# Side-chain replacements in a minibinder against a bacterial sugar isomerase

The starting design is a 65-residue minibinder that lays two helices across strands and loops of its target, a bacterial dTDP-6-deoxy-3,4-keto-hexulose isomerase. All structures and outcomes described here are computed predictions, plausible but untested by experiment.

Target sequence: MVKIHPLADVQSENIGDGTQIWQYCVVLENAVIGKNCNINCQVLIENDVVIGDEVTIKPGVQVWDGVTLEDDVFVGPNVTFTNDLFPKSKNLSFELKRTLIKKGASIGANATILAGITVGENALIGAGSVLTKDVPANEIWVGNPAKFFKKLEND

Starting design: DKPVFTKEEVEELIQLTIDAYVKYRKIISRSKDGKEKEEAKRRAKIAKALLDYFTDYKQKFYPGQ

Backbone model:
């Protein structure tokens, strides 16, 4: 059972059981969202987006075409994904670079993720960071531009 | 060991395997044909394994790039 708030505009039928979608979300027709996700208010999810299971997206996030969020990912409030490294009006040479947030990664509030970046499994991105490079699994990165801070010590 | 793939080649392979993974995830979600769905699950598993292989490859041979 999918719970869709009456004030959300959810056009996709490709949403897994147990997922909740809150007020003023817009989910475009071809988006795929897994099971047991929590999509907070004022989130945009575009067409060429795949979201796994158990994903949490906090308010004010736009998940543009080309973004993939794997299972157990946490996206903090007002995180900014980008999909154009050199934005120009009438950009006829625009190429979509796919962004991948791997399983269990957490992205802190107000972080910016540049186009084409892969964030590794269980990585943690500090609030307000600007990612300009791929982040390896099990690392914490912070700052603008984001840099390695420490490795997560688990198993 | 020396890398078999250049940085540009492995980046393209990552993009291609994400594309494949997304394709099969969409079929798994939308299909009402059990055989089609099971085949897409099989192919998604392969695509995910290749994607993970190439992301690890890039980290090993081209760290910080």
């Amino acid at each position: 059972m999918v719970k869709i708030h009456p004030l959300a505009d959810v056009q996709s039928e490709n949403i897994g059981d147990g997922t909740q979608i809150w007020q003023y979300c817009v989910v475009l027709e071809n988006a795929v969202i897994g099971k047991n996700c929590n999509i907070n208010c004022q989130v945009l999810i575009e067409n060429d987006v795949v979201i796994g299971d158990e994903v949490t997206i906090k308010p004010g996030v736009q998940v543009w075409d080309g973004v993939t969020l794997e299972d157990d990912v946490f996206v903090g409030p007002n995180v900014t994904f980008t999909n154009d490294l050199f934005p120009k009006s009438k950009n006829l040479s625009f190429e979509l670079k796919r962004t991948l947030i791997k399983k269990g990664a957490s992205i802190g509030a107000n972080a910016t993720i540049l186009a084409g970046i892969t964030v590794g499994e269980n990585a943690l991105i500090g609030a307000g960071s600007v990612l300009t490079k791929d982040v390896p699994a099990n690392e914490i990165w912070v700052g603008n531009p984001a840099k390695f801070f420490k490795k997560l010590e688990n198993d | 060991d020396k890398p078999v793939f250049t940085k540009e080649e492995v980046e393209e392979l990552i993009q291609l395997t994400i594309d494949a993974y997304v394709k099969y995830r969409k079929i798994i979600s939308r299909s009402k044909d059990g055989k089609e769905k099971e085949e897409a699950k099989r192919r998604a598993k392969i695509a995910k394994a290749l994607l993970d292989y190439f992301t690890d490859y890039k980290q090993k041979f081209y760290p910080g790039q």

On binder helix 1, Gln15, Ile18 and Asp19 gather around target Arg98, while Val22 and Arg25 cover target Val50. Farther along, Lys26 pairs with target Asp48, and Ser29 and Arg30 meet a target patch formed by Asn14, Asn30 and Val32.

Helix 2 sets Leu51 against target Leu100 and Gln59 against target Pro136. Its Lys48, Asp52 and Lys58 form salt bridges with target Glu70, Lys102 and Asp134, respectively, and its Thr55 hydrogen-bonds to that same lysine. Each variant is compared with the parent sequence, meaning the best design so far.

## 1. I18L

If I18L goes ahead, the parent sequence is predicted to be outperformed as a binder. Both isomers lie against target Arg98 and Leu100, but binder Val22 now reaches Arg98 too, while binder Lys26 leaves target Val32 and approaches the arginine's like charge. Leucine's branching may simply fit this surface better, and it is carried forward.

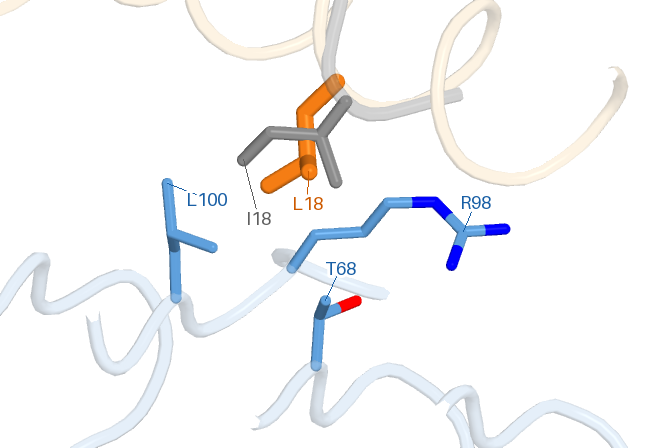
I18L beside target Thr68, Arg98 and Leu100, with the old side chain gray, the new one orange and target residues blue. Dashes in these pictures mark polar contacts in a single prediction; some don't hold up in repeat predictions, and the text doesn't count them.

## 2. K48M

The K48M variant is expected to be far less able to bind. Methionine still touches target Glu70 but cannot make lysine's salt bridge, which suggests that contact alone is insufficient here. The binder keeps Lys48.

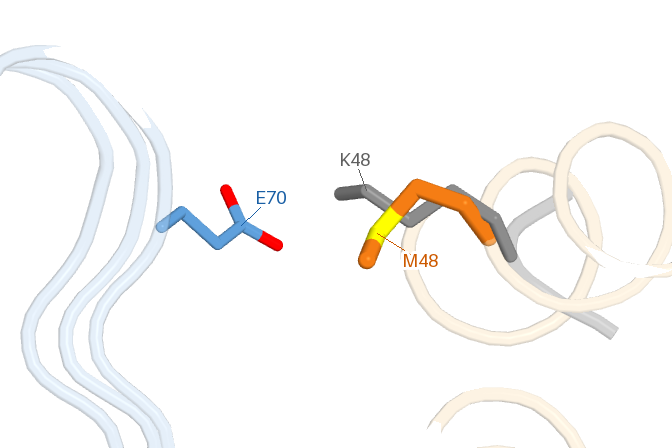
K48M beside target Glu70.

## 3. Q15Y, R30H, K48H and Q59W

Together, Q15Y, R30H, K48H and Q59W impair predicted binding. Binder Tyr15 gives up glutamine's hydrogen bond to the target Arg98 backbone and only grazes target Leu96. Binder His30 hydrogen-bonds to target Asn14 but loses target Asn30. On helix 2, His48 trades the salt bridge with target Glu70 for a hydrogen bond, and Trp59 stays against target Pro136. The cost cannot be assigned to one replacement, and none is kept.

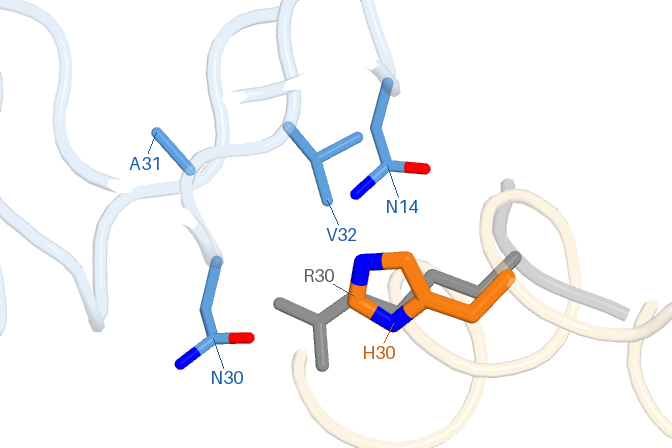
R30H near target Asn14, Asn30 and Val32.

## 4. Q59K

Q59K, placed in the parent sequence, shifts computed binding sharply for the worse. Glutamine rests against target Pro136, whereas the lysine variant cannot be placed reliably, so contacts offer no explanation. Binder Gln59 stays.

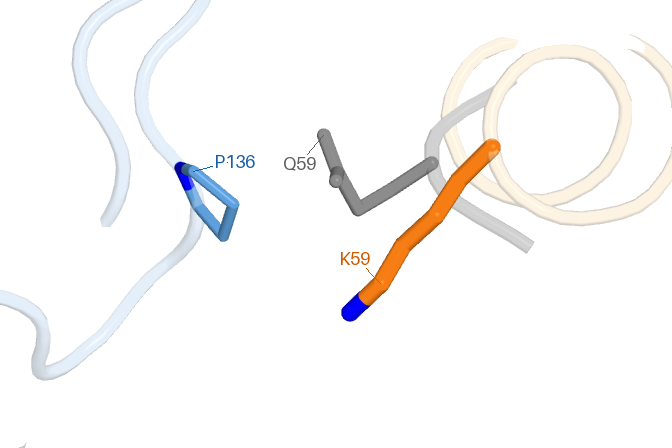
Q59K beside target Pro136.

## 5. R30K

Judged against the parent sequence, the R30K variant's predicted hold is firmer. Lysine keeps the contact with target Asn14 and hydrogen-bonds to target Asn30, where arginine bonds to the backbone. Binder Lys26 also ceases to crowd target Arg98, perhaps easing repulsion. Lys30 joins the parent sequence.

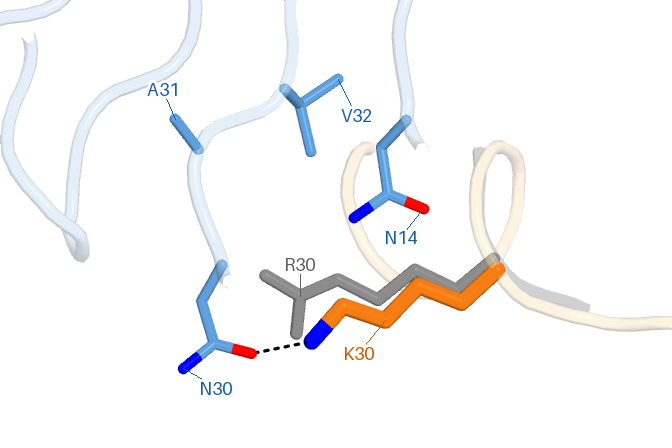
R30K near target Asn14, Asn30 and Val32.

## 6. S29Y

If S29Y is made, the parent sequence is expected to remain the better binder. Serine sits against target Asn14 and Val32; tyrosine keeps the valine but exchanges the asparagine for target Gly34. The ring may be too bulky for serine's niche, and it is not retained.

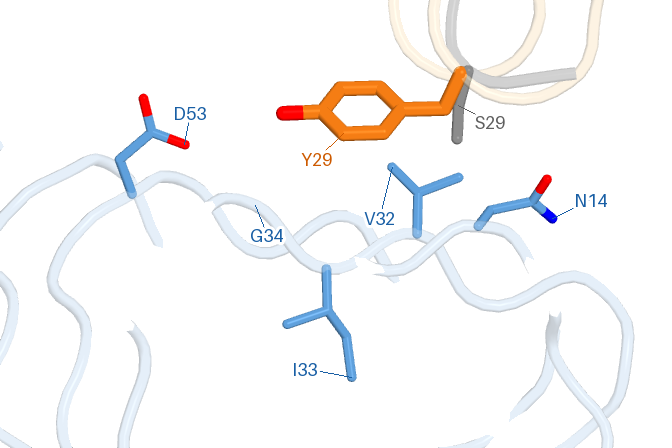
S29Y near target Asn14, Val32 and Gly34.

## 7. K26M

K26M is predicted to leave the binder much less able to bind. Lysine touches target Val32 and Val50 and pairs with target Asp48, while methionine meets target Val50 and Thr68 in a different binding arrangement. The salt bridge probably helps position helix 1, so binder Lys26 stays.

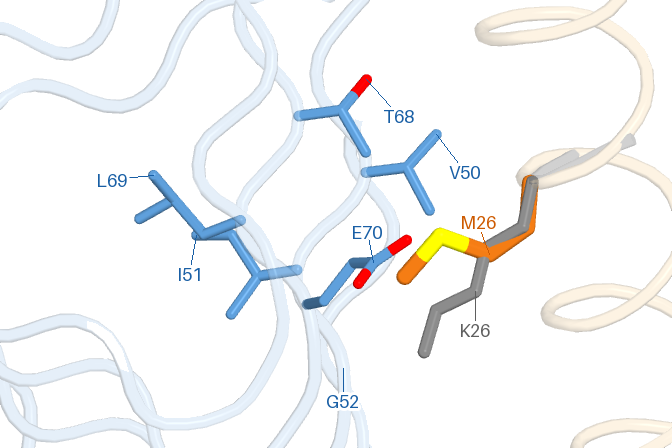
K26M near target Val50 and Thr68, with the old binder laid onto the new pose.

## 8. Q15E, S29G, T55D and K58Y

Combining Q15E, S29G, T55D and K58Y severely impairs modelled binding, and no dependable pose emerges. The replaced side chains include those bonding to target Arg98, Lys102 and Asp134, and glycine may also loosen the helix. These effects cannot be separated, and the set is dropped.

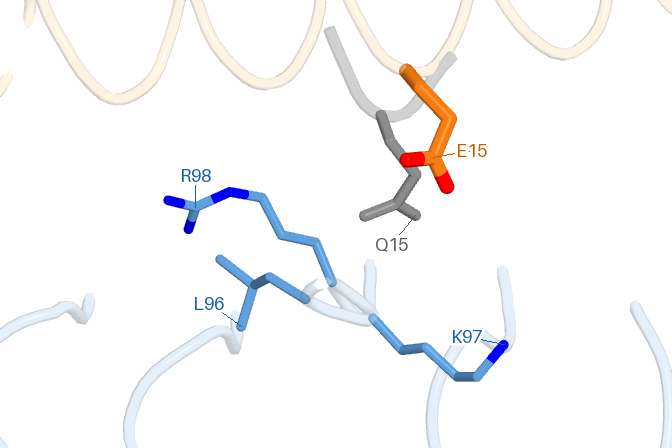
Q15E near target Leu96, Lys97 and Arg98.

## 9. D56N

D56N, introduced into the parent sequence, gives a large unfavorable shift in predicted binding. Aspartate only brushes target Lys102, and asparagine makes no lasting contact. Yet binder Thr55 loses its hydrogen bond to that lysine, and binder Gln15 its packing against target Arg98. The negative charge may help hold the lysine in place. Binder Asp56 is retained.

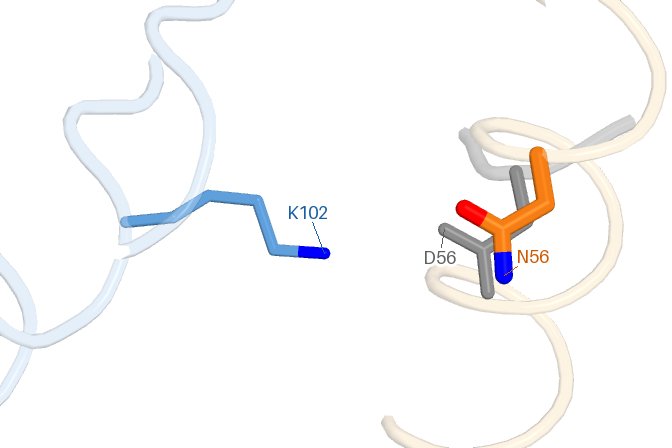
D56N beside target Lys102.

## 10. Q15D, K26Y, S29I and D52Q

Compared with the parent sequence, the variant carrying Q15D, K26Y, S29I and D52Q has a far looser computed hold. Its placement is uncertain, though removing the salt-bridge partners of target Asp48 and Lys102 plausibly contributes. The parent sequence stands.

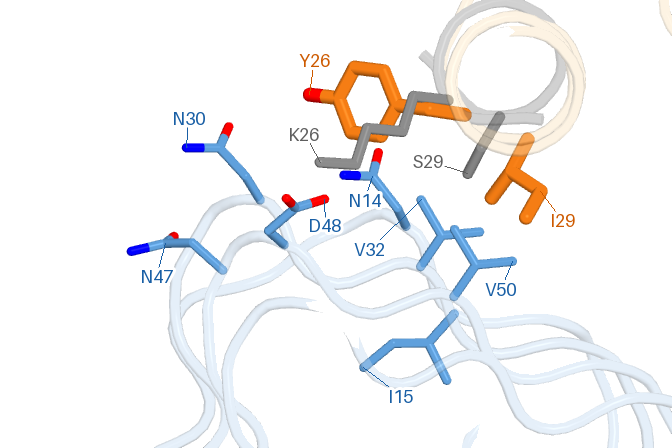
K26Y and S29I near target Asn14, Val32, Asp48 and Val50, with the variant laid onto the earlier pose.

## 11. Q15K, S29W, K48R and D52E

If Q15K, S29W, K48R and D52E go in together, the parent sequence is predicted to be much the better binder. There is no trustworthy pose to interpret. Helix 2 keeps its charges, but altered reach there, tryptophan's bulk or a new positive charge near target Arg98 could each hurt. None is carried forward.

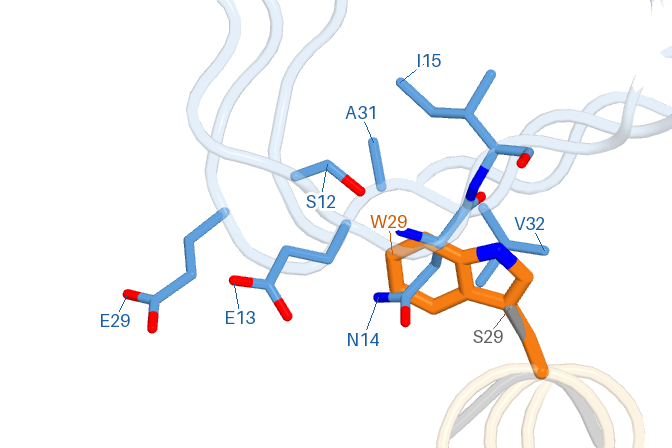
S29W near target Asn14 and Val32, with the variant laid onto the earlier pose.

## 12. L51A

The L51A variant is expected to bind far less well. Alanine falls short of target Leu100, and other contacts rearrange: binder Thr55 leaves target Lys102 for Thr118, and binder Lys26 leaves target Val50 and bonds to the target Asn47 backbone. The leucine pair seems to act as a hydrophobic anchor, and binder Leu51 stays.

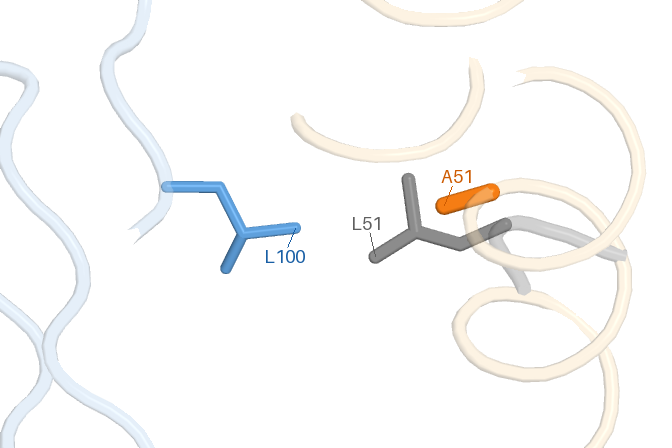
L51A beside target Leu100.

## 13. D19S, S29A, L51A and Q59D

D19S, S29A, L51A and Q59D together greatly impair predicted binding. Binder Ser19 touches target Arg98 without the former salt bridge, Ala29 preserves serine's contacts, and Asp59 only skims target Pro136. The contact with target Leu100 and binder Thr55's hydrogen bond vanish again. L51A alone could account for the decline, and the set is discarded.

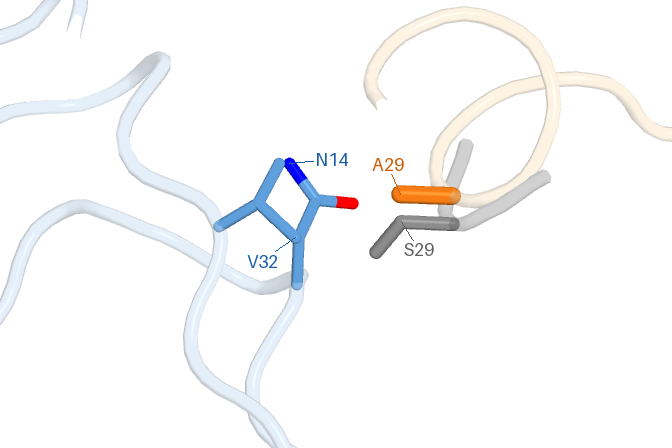
S29A beside target Asn14 and Val32.

## 14. E11D, D19S, S29A and K30R

E11D, D19S, S29A and K30R, placed in the parent sequence, shift modelled binding favorably. Binder position 11 makes no stable contact either way, and Ser19 loses the salt bridge, scarcely reaching target Arg98. Binder Ala29 stays against target Asn14 and Val32, while Arg30 keeps a hydrogen bond to target Asn30 but not lysine's contact with Asn14.

Binder Gln59 gains a hydrogen bond to the target Ala137 backbone, which may help, though no single replacement can take the credit. All four are carried forward. The result also points to L51A, possibly with Q59D, as the previous variant's liability.

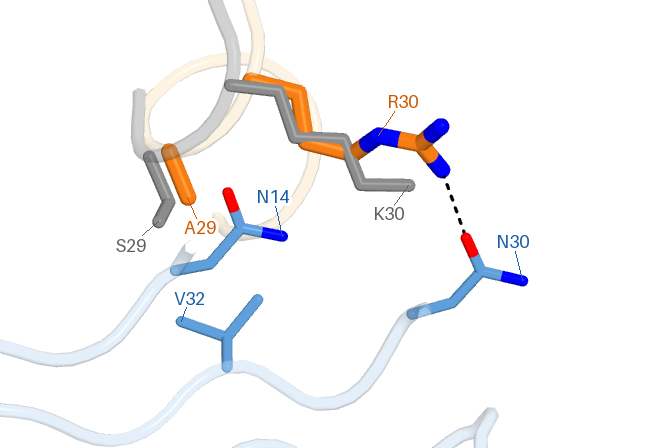
S29A and K30R near target Asn14, Asn30 and Val32.

## 15. Q15F, R25H, R30Q and T55A

Judged against the new parent sequence, the Q15F, R25H, R30Q and T55A variant's predicted hold is much looser, with no convincing placement. Phenylalanine and alanine cannot supply the side-chain hydrogen bonds to target Arg98 and Lys102, which is one possible cause. The set is not kept.

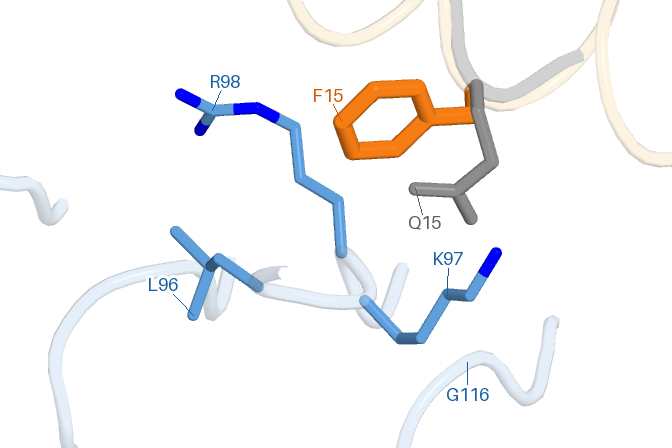
Q15F near target Leu96, Arg98 and Gly116, with the variant laid onto the earlier pose.

## 16. D52L

If D52L goes ahead, the parent sequence is expected to bind far better than the variant, whose pose is unresolved. Aspartate's salt bridge with target Lys102 apparently outweighs its closeness to the like-charged target Glu70. Binder Asp52 stays.

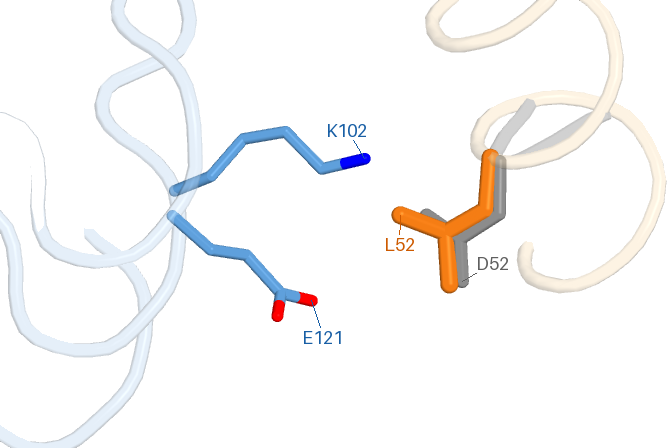
D52L near target Lys102 and Glu121, with the variant laid onto the earlier pose.

## 17. L51K

L51K is predicted to leave the binder far less able to bind. The binder sits differently, with lysine hydrogen-bonding to target Asn14 and the target Glu13 backbone instead of covering target Leu100. As with alanine, losing the hydrophobic anchor is the likely cause, and leucine is kept.

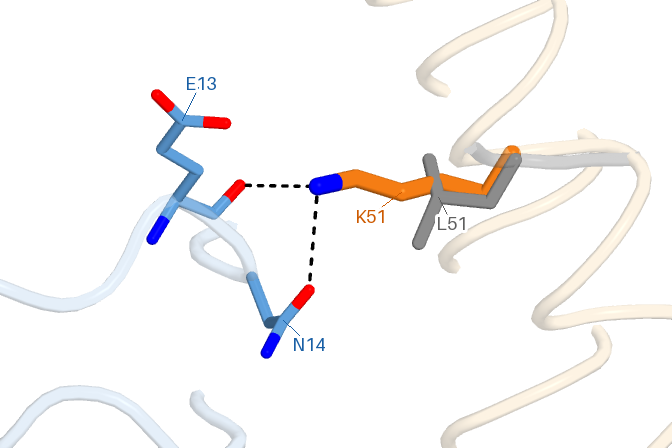
L51K near target Glu13 and Asn14, with the old binder laid onto the new pose.

## What this target wants from a binder

The best design is variant 14, which differs from the start by E11D, I18L, D19S and S29A and is predicted to bind far better.

Final design: DKPVFTKEEVDELIQLTLSAYVKYRKIIARSKDGKEKEEAKRRAKIAKALLDYFTDYKQKFYPGQ

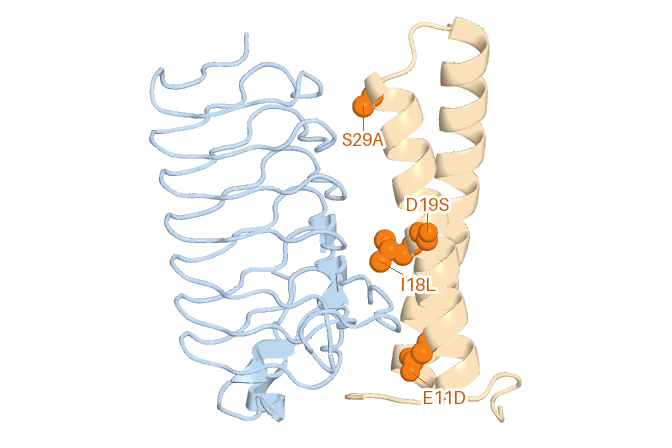
The final complex, with the target pale blue, the binder pale orange and side chains that differ from the start as orange spheres.

The predictions favor a hydrophobic center, with binder Leu18 and Leu51 on target Leu100 and binder Val22 and Arg25 over target Val50. Around it they favor complementary charges: binder Lys26 for target Asp48, binder Lys48 for target Glu70, and binder Asp52, apparently supported by Asp56, for target Lys102.

The best model also retains binder Gln15, Thr55 and Lys58 as polar partners of target Arg98, Lys102 and Asp134, though none is varied alone. Binder position 29 seems to suit a small side chain, position 30 lysine or arginine, and position 59 glutamine, while the salt bridge from position 19 appears dispensable.

The predictions disfavor shrinking or charging binder Leu51, neutralizing positions 26, 48, 52 or 56, adding bulk at 29, and placing lysine at 59.